# Side-chain replacements in a minibinder against a Brachyspira leucine-rich repeat protein

A site made of exposed strands and loops poses a mixed chemical problem. A binder must satisfy backbone hydrogen-bonding groups while accommodating aliphatic, aromatic and charged side chains that lie close together. Here the site belonged to a leucine-rich repeat protein from Brachyspira, possibly a single domain of it, and the binder had 83 residues. All structures and binding outcomes were computed predictions, and none was measured.

Target sequence: MSIAECLRKQPDKHVFLYAENVIFEGNGKKWPNESFMNVKNLTGVYFPADMEAIGDNAFDNCTSLEAIVLGTNFKTMYPSMLAGVKNLKHVVYYGTRLDFTGANNGDAWKGIDQKQMTLYLGNFDGYKEIISGGKKYTTTNWARYTWKKVYYKGQFSIEDIIEVLE

Starting binder: MPILPADGTPLRVPRQTSSGLPFYLEVVAVREDGKIVIDVDTRLADGTLALYDRFTIPDDGNDEIELRVHWRGDDFVVPLRIR

In silico complex, binder last:
Amino acid sequence: MSIAECLRKQPDKHVFLYAENVIFEGNGKKWPNESFMNVKNLTGVYFPADMEAIGDNAFDNCTSLEAIVLGTNFKTMYPSMLAGVKNLKHVVYYGTRLDFTGANNGDAWKGIDQKQMTLYLGNFDGYKEIISGGKKYTTTNWARYTWKKVYYKGQFSIEDIIEVLE
Amino acid sequence: MPILPADGTPLRVPRQTSSGLPFYLEVVAVREDGKIVIDVDTRLADGTLALYDRFTIPDDGNDEIELRVHWRGDDFVVPLRIR
Repeated sequence: MSIAECLRKQPDKHVFLYAENVIFEGNGKKWPNESFMNVKNLTGVYFPADMEAIGDNAFDNCTSLEAIVLGTNFKTMYPSMLAGVKNLKHVVYYGTRLDFTGANNGDAWKGIDQKQMTLYLGNFDGYKEIISGGKKYTTTNWARYTWKKVYYKGQFSIEDIIEVLE
Repeated sequence: MPILPADGTPLRVPRQTSSGLPFYLEVVAVREDGKIVIDVDTRLADGTLALYDRFTIPDDGNDEIELRVHWRGDDFVVPLRIR
């Protein structure tokens, strides 16, 4: 019985999945297509650190999915990796690729209003602020996409994000 | 104090990290509908884009701004006058 099948059978329990040590068949670097379809009680996934991609429709109809945590090796944003995910609020990224949300990855976000999502960049040690009229302004765009908020290395606690979802 | 035109003309601001690594900021501002939209690219000396940020501030008569930049462990302050 798969993890997804077990979760579907307990719909009254919201679950944040720590998948850091999960190994899939093959080389284990792509989260399988359709693997977590209809897991409506899944609130977030902490993906394996060496995971490179999320397969098509992996989280389709995951109506409670609010957070994903992407590791340092994450590199491929397939267009349908987030298909059917409508309530995503938090994207945590520990990689260093500027093209993570770039031109070839733009289609992965097309069904999601990025202006309602917070981006957390755990390994980017570079940020900017503007002071005008005594007020501080921070960026709302990263890599040419609009986010609700962008946090950089040292500006967030992953434990705080996860705690709210458990 | 460098002049930042608010008509989309890029302003380049060369800087160097404390370790001697050159980079520059490319700043583009446009006035739109009571606001000023400011794009700030961090570029390596060879022109490679390392980081992009966009700000929206009110167009309220404050023409002097301070761009604060943290880059690779260093802090920079860039005063600009918007015209």

In the starting model, binder strands 5 and 6 formed backbone hydrogen bonds with the target, and strand 4 added side-chain contacts. Each trial altered the baseline, meaning the best design up to that point.

## Trial 1: p.Arg68His

Binder Arg68, in strand 6, paired its backbone with target Glu129 and lay against target Ile131. The calculation was indifferent to histidine, and the baseline stood. Both contacts survived, suggesting that neither required arginine.

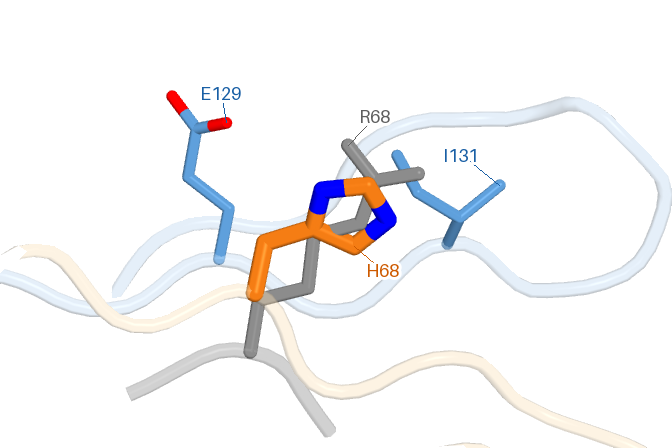
Binder p.Arg68His beside Glu129 and Ile131, with the old side chain gray, the new one orange and target residues blue. Dashes in these pictures mark polar contacts in a single prediction; the text goes by what most predictions agree on, which may be fewer bonds.

## Trial 2: p.Tyr52Gln

In binder strand 5, Tyr52 rested on target Arg144. Glutamine was neither favored nor disfavored and was not kept. It only grazed target Asn141 and Arg144, so the ring's packing appeared dispensable.

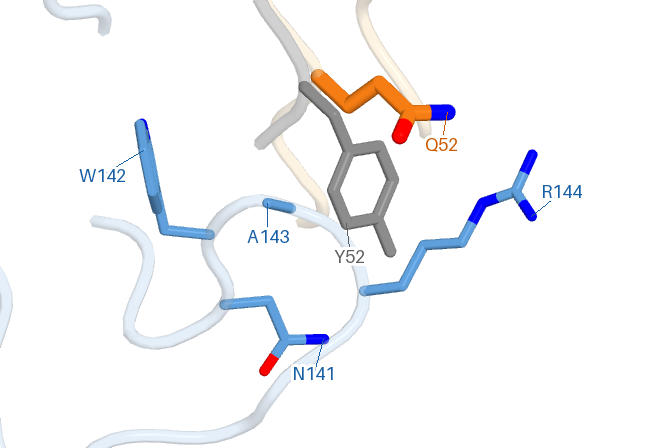
Binder p.Tyr52Gln with target Asn141, Trp142, Ala143 and Arg144.

## Trial 3: p.Leu51Glu, p.Phe55Ile and p.Glu66Ile

In strand 5, binder Leu51 contacted target Phe124, Gly126 and Tyr152, while Phe55 lay across target Lys128 to Ile130 and Tyr137 to Thr139. Binder Glu66, in strand 6, packed against and backbone-paired with target Ile131. The calculation favored the combination, which became the baseline.

Glu51 lost Tyr152 but hydrogen-bonded to the Gly126 backbone, despite the nearby like charge of target Asp125. Ile55 kept the ring's contacts except Thr139, and Ile66 retained only the backbone bond. The new hydrogen bond may have helped, but no replacement could be credited individually.

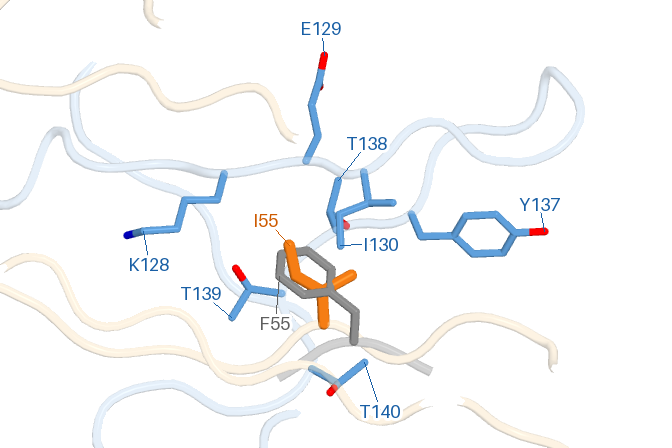
Binder p.Phe55Ile among target Lys128 to Ile130 and Tyr137 to Thr140.

## Trial 4: p.Tyr52Lys

Binder Tyr52 now met target Leu98, Ala143 and Arg144, with a backbone bond to Ala143. Lysine was favored and carried forward. It merely brushed target Leu98, Trp142 and Ala143, so the contacts did not explain the gain.

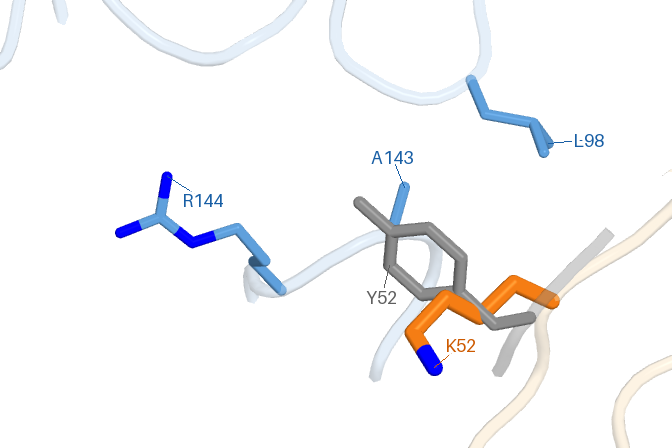
Binder p.Tyr52Lys near target Leu98, Ala143 and Arg144.

## Trial 5: p.Trp71Tyr

Trp71 of binder strand 6 had marginal contact with target Asp125 and Gly126. Tyrosine made no appreciable difference to the calculation and was set aside. It too only skimmed Asp125, consistent with a peripheral position.

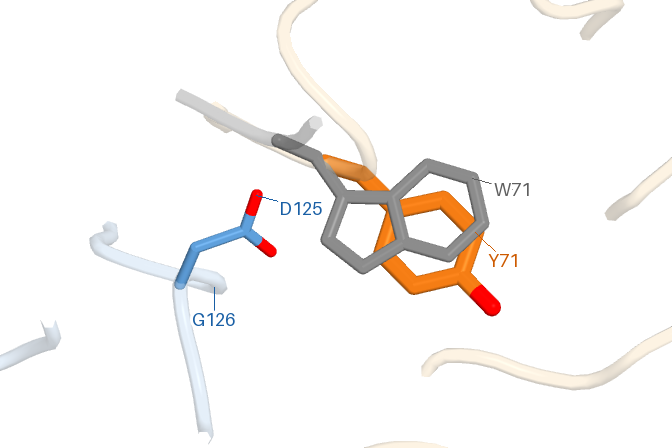
Binder p.Trp71Tyr beside target Asp125 and Gly126.

## Trial 6: p.Ile55Trp, p.Ile57Tyr and p.Asn62His

Binder Ile55 and Ile57, in strand 5, both covered target Ile130 and Tyr137, while loop residue Asn62 hardly reached target Ser132 and Gly133. This set was strongly disfavored and discarded.

Trp55 added Thr139 packing and a hydrogen bond to the Tyr137 backbone, Tyr57 reached Ser132, and His62 settled on Gly133. However, hydrogen bonds from binder Glu51 to target Gly126 and from binder Asp53 to target Thr139 disappeared. The larger rings may have displaced the strand, although their individual effects were unresolved.

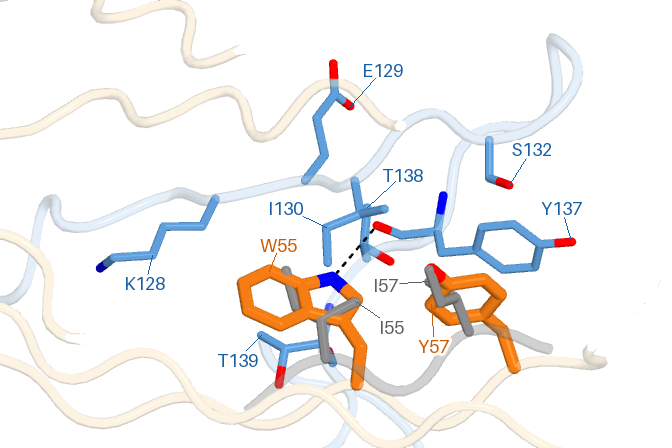
Binder p.Ile55Trp and p.Ile57Tyr with target residues including Ile130, Ser132 and Tyr137.

## Trial 7: p.Ile65Lys, p.Ile66Ser and p.Arg72Phe

In strand 6, binder Ile65 packed against target Ile130 and Ser132, and Ile66 paired with target Ile131. Binder loop residue Arg72 made a backbone hydrogen bond to target Asp125. The calculation heavily disfavored these replacements, leaving the baseline intact.

Lys65 hydrogen-bonded to Ser132 but left Ile130, Ser66 kept its pairing and touched Ile131, and Phe72 lost the Asp125 bond. Either reduced nonpolar cover or the lost loop bond could have contributed.

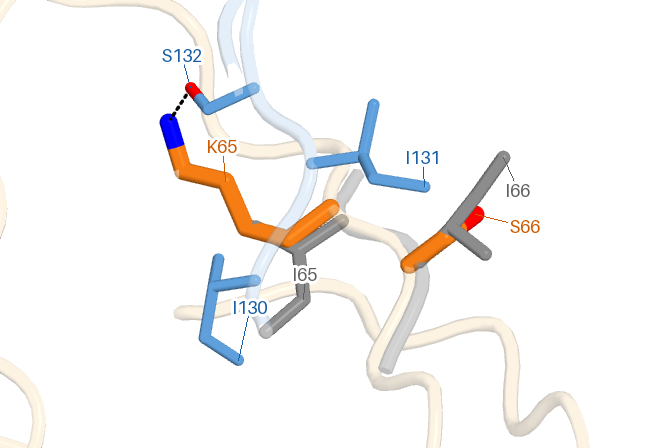
Binder p.Ile65Lys and p.Ile66Ser against target Ile130, Ile131 and Ser132.

## Trial 8: p.Leu49Lys

From a binder loop, Leu49 packed against target Leu98. Lysine was sharply disfavored and dropped. It scarcely reached Leu98, and binder Thr42 lost its hydrogen bond to target Lys128, although binder Glu51 gained a salt bridge there. A charged side chain was probably a poor substitute in this nonpolar leucine contact.

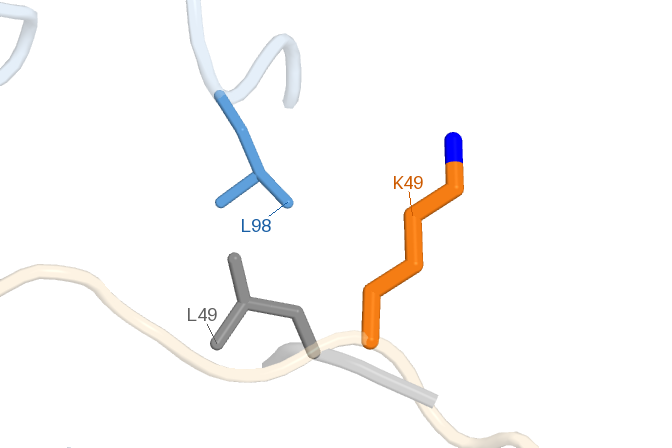
Binder p.Leu49Lys opposite target Leu98.

## Trial 9: p.Thr56Trp

Binder Thr56, in strand 5, only grazed target Tyr137. With tryptophan the calculated outcome was essentially unchanged, as was the baseline. A new hydrogen bond to target Asn141 apparently brought little net benefit.

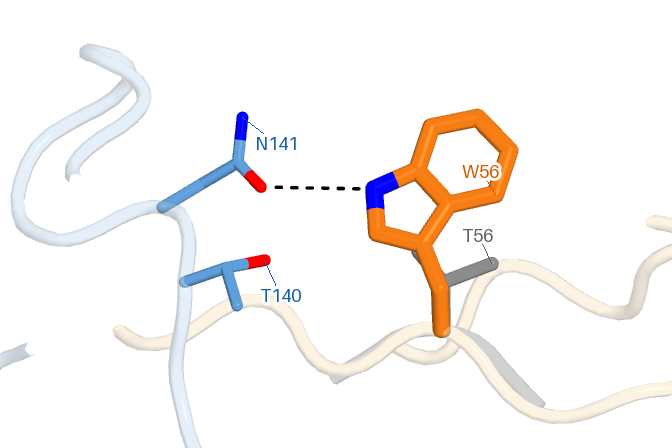
Binder p.Thr56Trp near target Thr140 and Asn141.

## Trial 10: p.Arg54Gln

Binder Arg54, in strand 5, lay on target Asn141 and paired with its backbone. The calculation favored glutamine, which entered the baseline. Gln54 preserved both contacts and also paired with target Thr140. A shorter, neutral side chain may have let the strands align more closely.

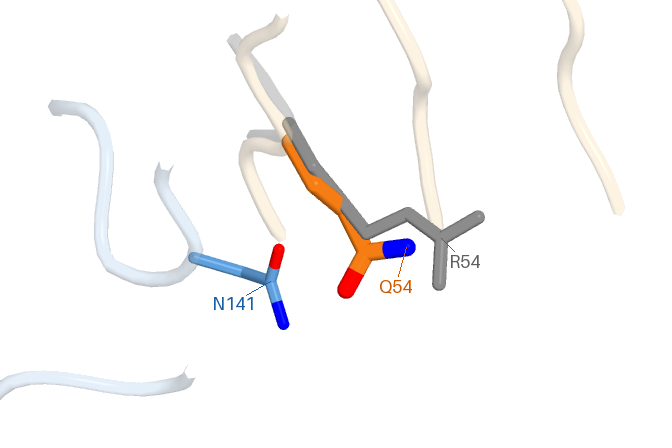
Binder p.Arg54Gln beside target Asn141.

## Trial 11: p.Arg72Lys

Binder Arg72 still held target Asp125 through a backbone hydrogen bond. Lysine left the calculation about level and was not adopted. The bond persisted, and this conservative exchange also preserved the positive charge.

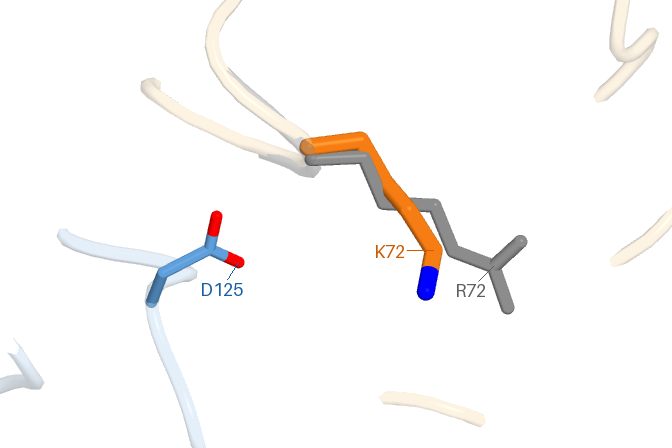
Binder p.Arg72Lys beside target Asp125.

## Trial 12: p.His70Arg

His70, in binder strand 6, packed on target Asp125 and paired with the backbone of target Tyr127. Arginine was disfavored, so histidine stayed. The pairing remained, but the Asp125 packing vanished and no salt bridge replaced it. The compact ring seemed to matter more than a complementary charge.

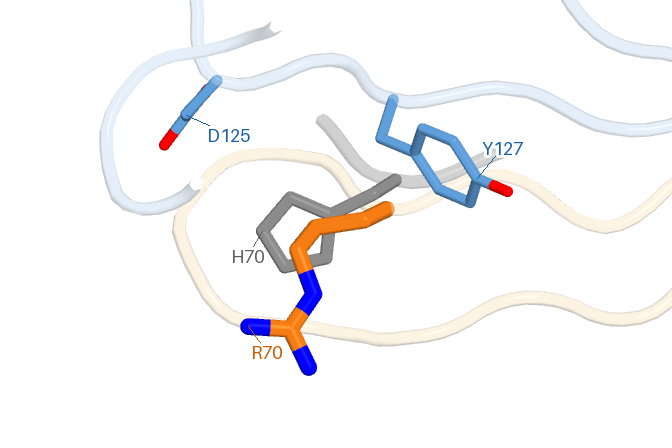
Binder p.His70Arg with target Asp125 and Tyr127.

## Trial 13: p.Arg68His, p.Trp71Tyr and p.Arg72Lys

Binder Arg68 now packed against target Glu129, forming a salt bridge as well as the backbone bond. Binder Trp71 skimmed target Asp125 and Gly126, and Arg72 bonded to Asp125. Together the replacements were neutral in the calculation, as each had been alone, and were not retained.

His68 lost only the salt bridge, Tyr71 stayed peripheral and Lys72 kept its bond. The ion pair therefore appeared to add little.

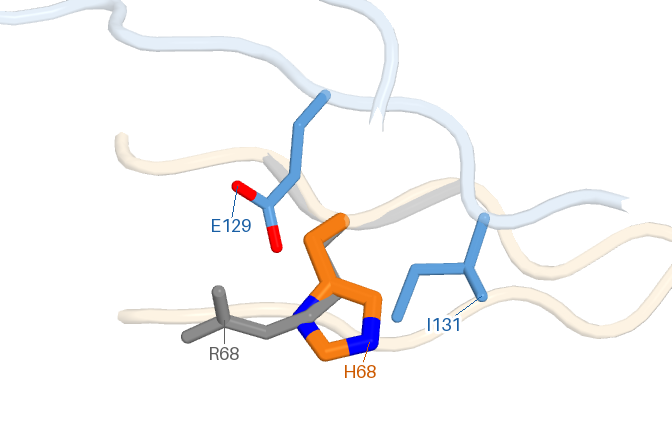
Binder p.Arg68His with target Glu129 and Ile131.

## Trial 14: p.His70Asn

Binder His70, with its Asp125 packing and Tyr127 pairing on the target, was next exchanged for asparagine. The calculation strongly disfavored this, and the baseline held. Asn70 kept only the pairing, and binder Gly73 also lost its backbone bond to Asp125. As with arginine, loss of the ring's packing was a likely cause, here perhaps compounded by a loosened loop.

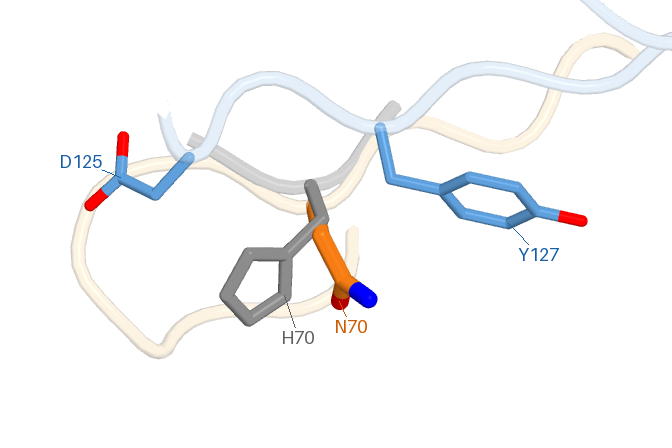
Binder p.His70Asn with target Asp125 and Tyr127.

## Trial 15: p.Thr42Ile

Thr42, in binder strand 4, hydrogen-bonded to target Lys128. The calculation showed no real preference, and threonine remained. Ile42 packed against the lysine instead, so nonpolar contact may have compensated for the missing bond.

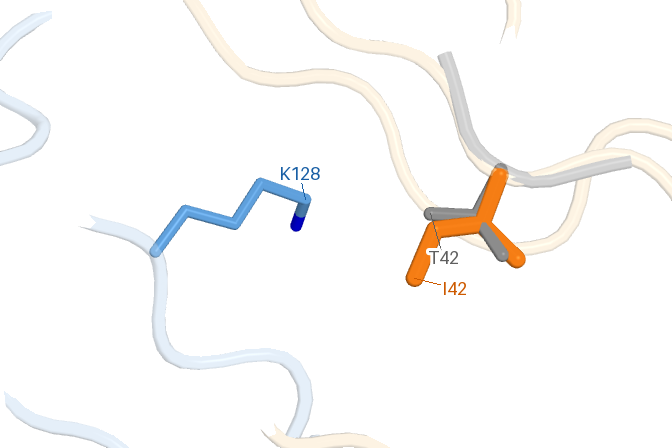
Binder p.Thr42Ile against target Lys128.

## Trial 16: p.Thr56Arg

Binder Thr56 lay at the fringe of target Tyr137 and Thr140. Arginine was disfavored and left out. It barely reached Tyr137, while binder Lys52 came near the like-charged target Arg144. That proximity also arose in neutral trials, so the contacts offered no clear explanation.

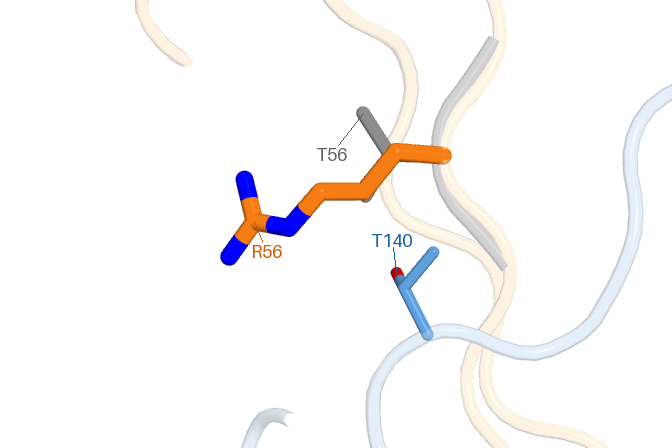
Binder p.Thr56Arg near target Thr140.

## Trial 17: p.Leu49Arg, p.Ile55Gly and p.Leu67Met

Binder Leu49 met target Leu98, Ile55 spanned target Lys128 to Ile130, Tyr137 and Thr138, and Leu67 in strand 6 brushed target Glu129 and Ile130. The combination was greatly disfavored and was not carried forward.

Arg49 still packed on Leu98 and Met67 remained marginal, but Gly55 gave up nearly all its packing. Binder Lys52 lost its pairing with target Ala143, and binder His70 and Gly73 lost their hold on target Asp125. Removing a central side chain for flexible glycine was a plausible cause, though it was never tested alone.

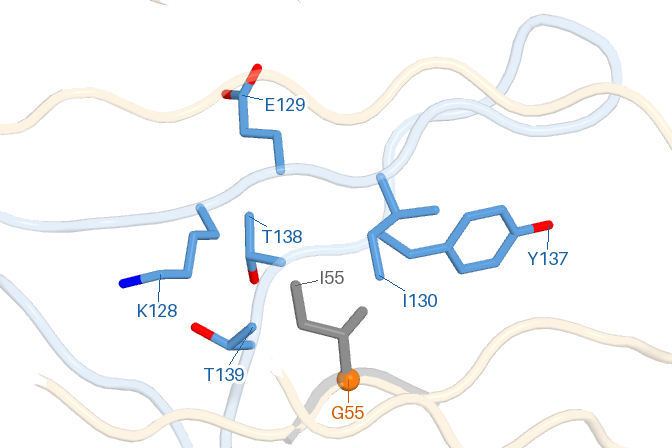
Binder p.Ile55Gly facing target Lys128 to Ile130 and Tyr137 to Thr139.

## The final design and the preferences of the site

The best design was the baseline from trial 10, carrying p.Leu51Glu, p.Tyr52Lys, p.Arg54Gln, p.Phe55Ile and p.Glu66Ile. The calculation greatly favored it over the start and modelled its interface with confidence.

Final binder: MPILPADGTPLRVPRQTSSGLPFYLEVVAVREDGKIVIDVDTRLADGTLAEKDQITIPDDGNDEIILRVHWRGDDFVVPLRIR

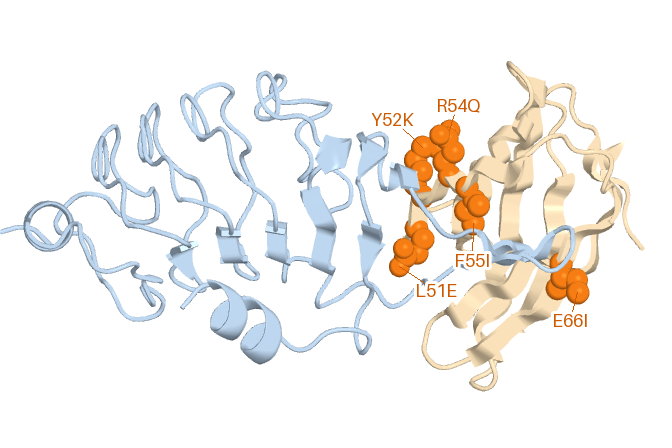
The final complex, with the target pale blue, the binder pale orange and side chains differing from the start as orange spheres.

The predictions favored a binder paired along two target segments: binder residues 66, 68 and 70 with Ile131, Glu129 and Tyr127, and residues 52 and 54 with Ala143, Thr140 and Asn141. Among single replacements, the clearest binder preferences were for leucine at 49 against target Leu98, histidine at 70 against target Asp125, lysine at 52 and glutamine at 54.

The favored models also covered target Ile130 and Tyr137 with isoleucines at binder positions 55, 57 and 65, and bonded Glu51 to target Gly126, although these were varied only in combinations. Binder Asp53 formed a salt bridge with target Lys128 but was never replaced. Positions 42, 68, 71 and 72 tolerated the single substitutes tried.

The predictions argued against lysine at binder position 49, arginine at 56, and arginine or asparagine at 70. Less specifically, they disfavored combinations that crowded the isoleucine patch with larger rings, made it polar or hollowed it out. Additional contacts alone did not ensure better predicted binding.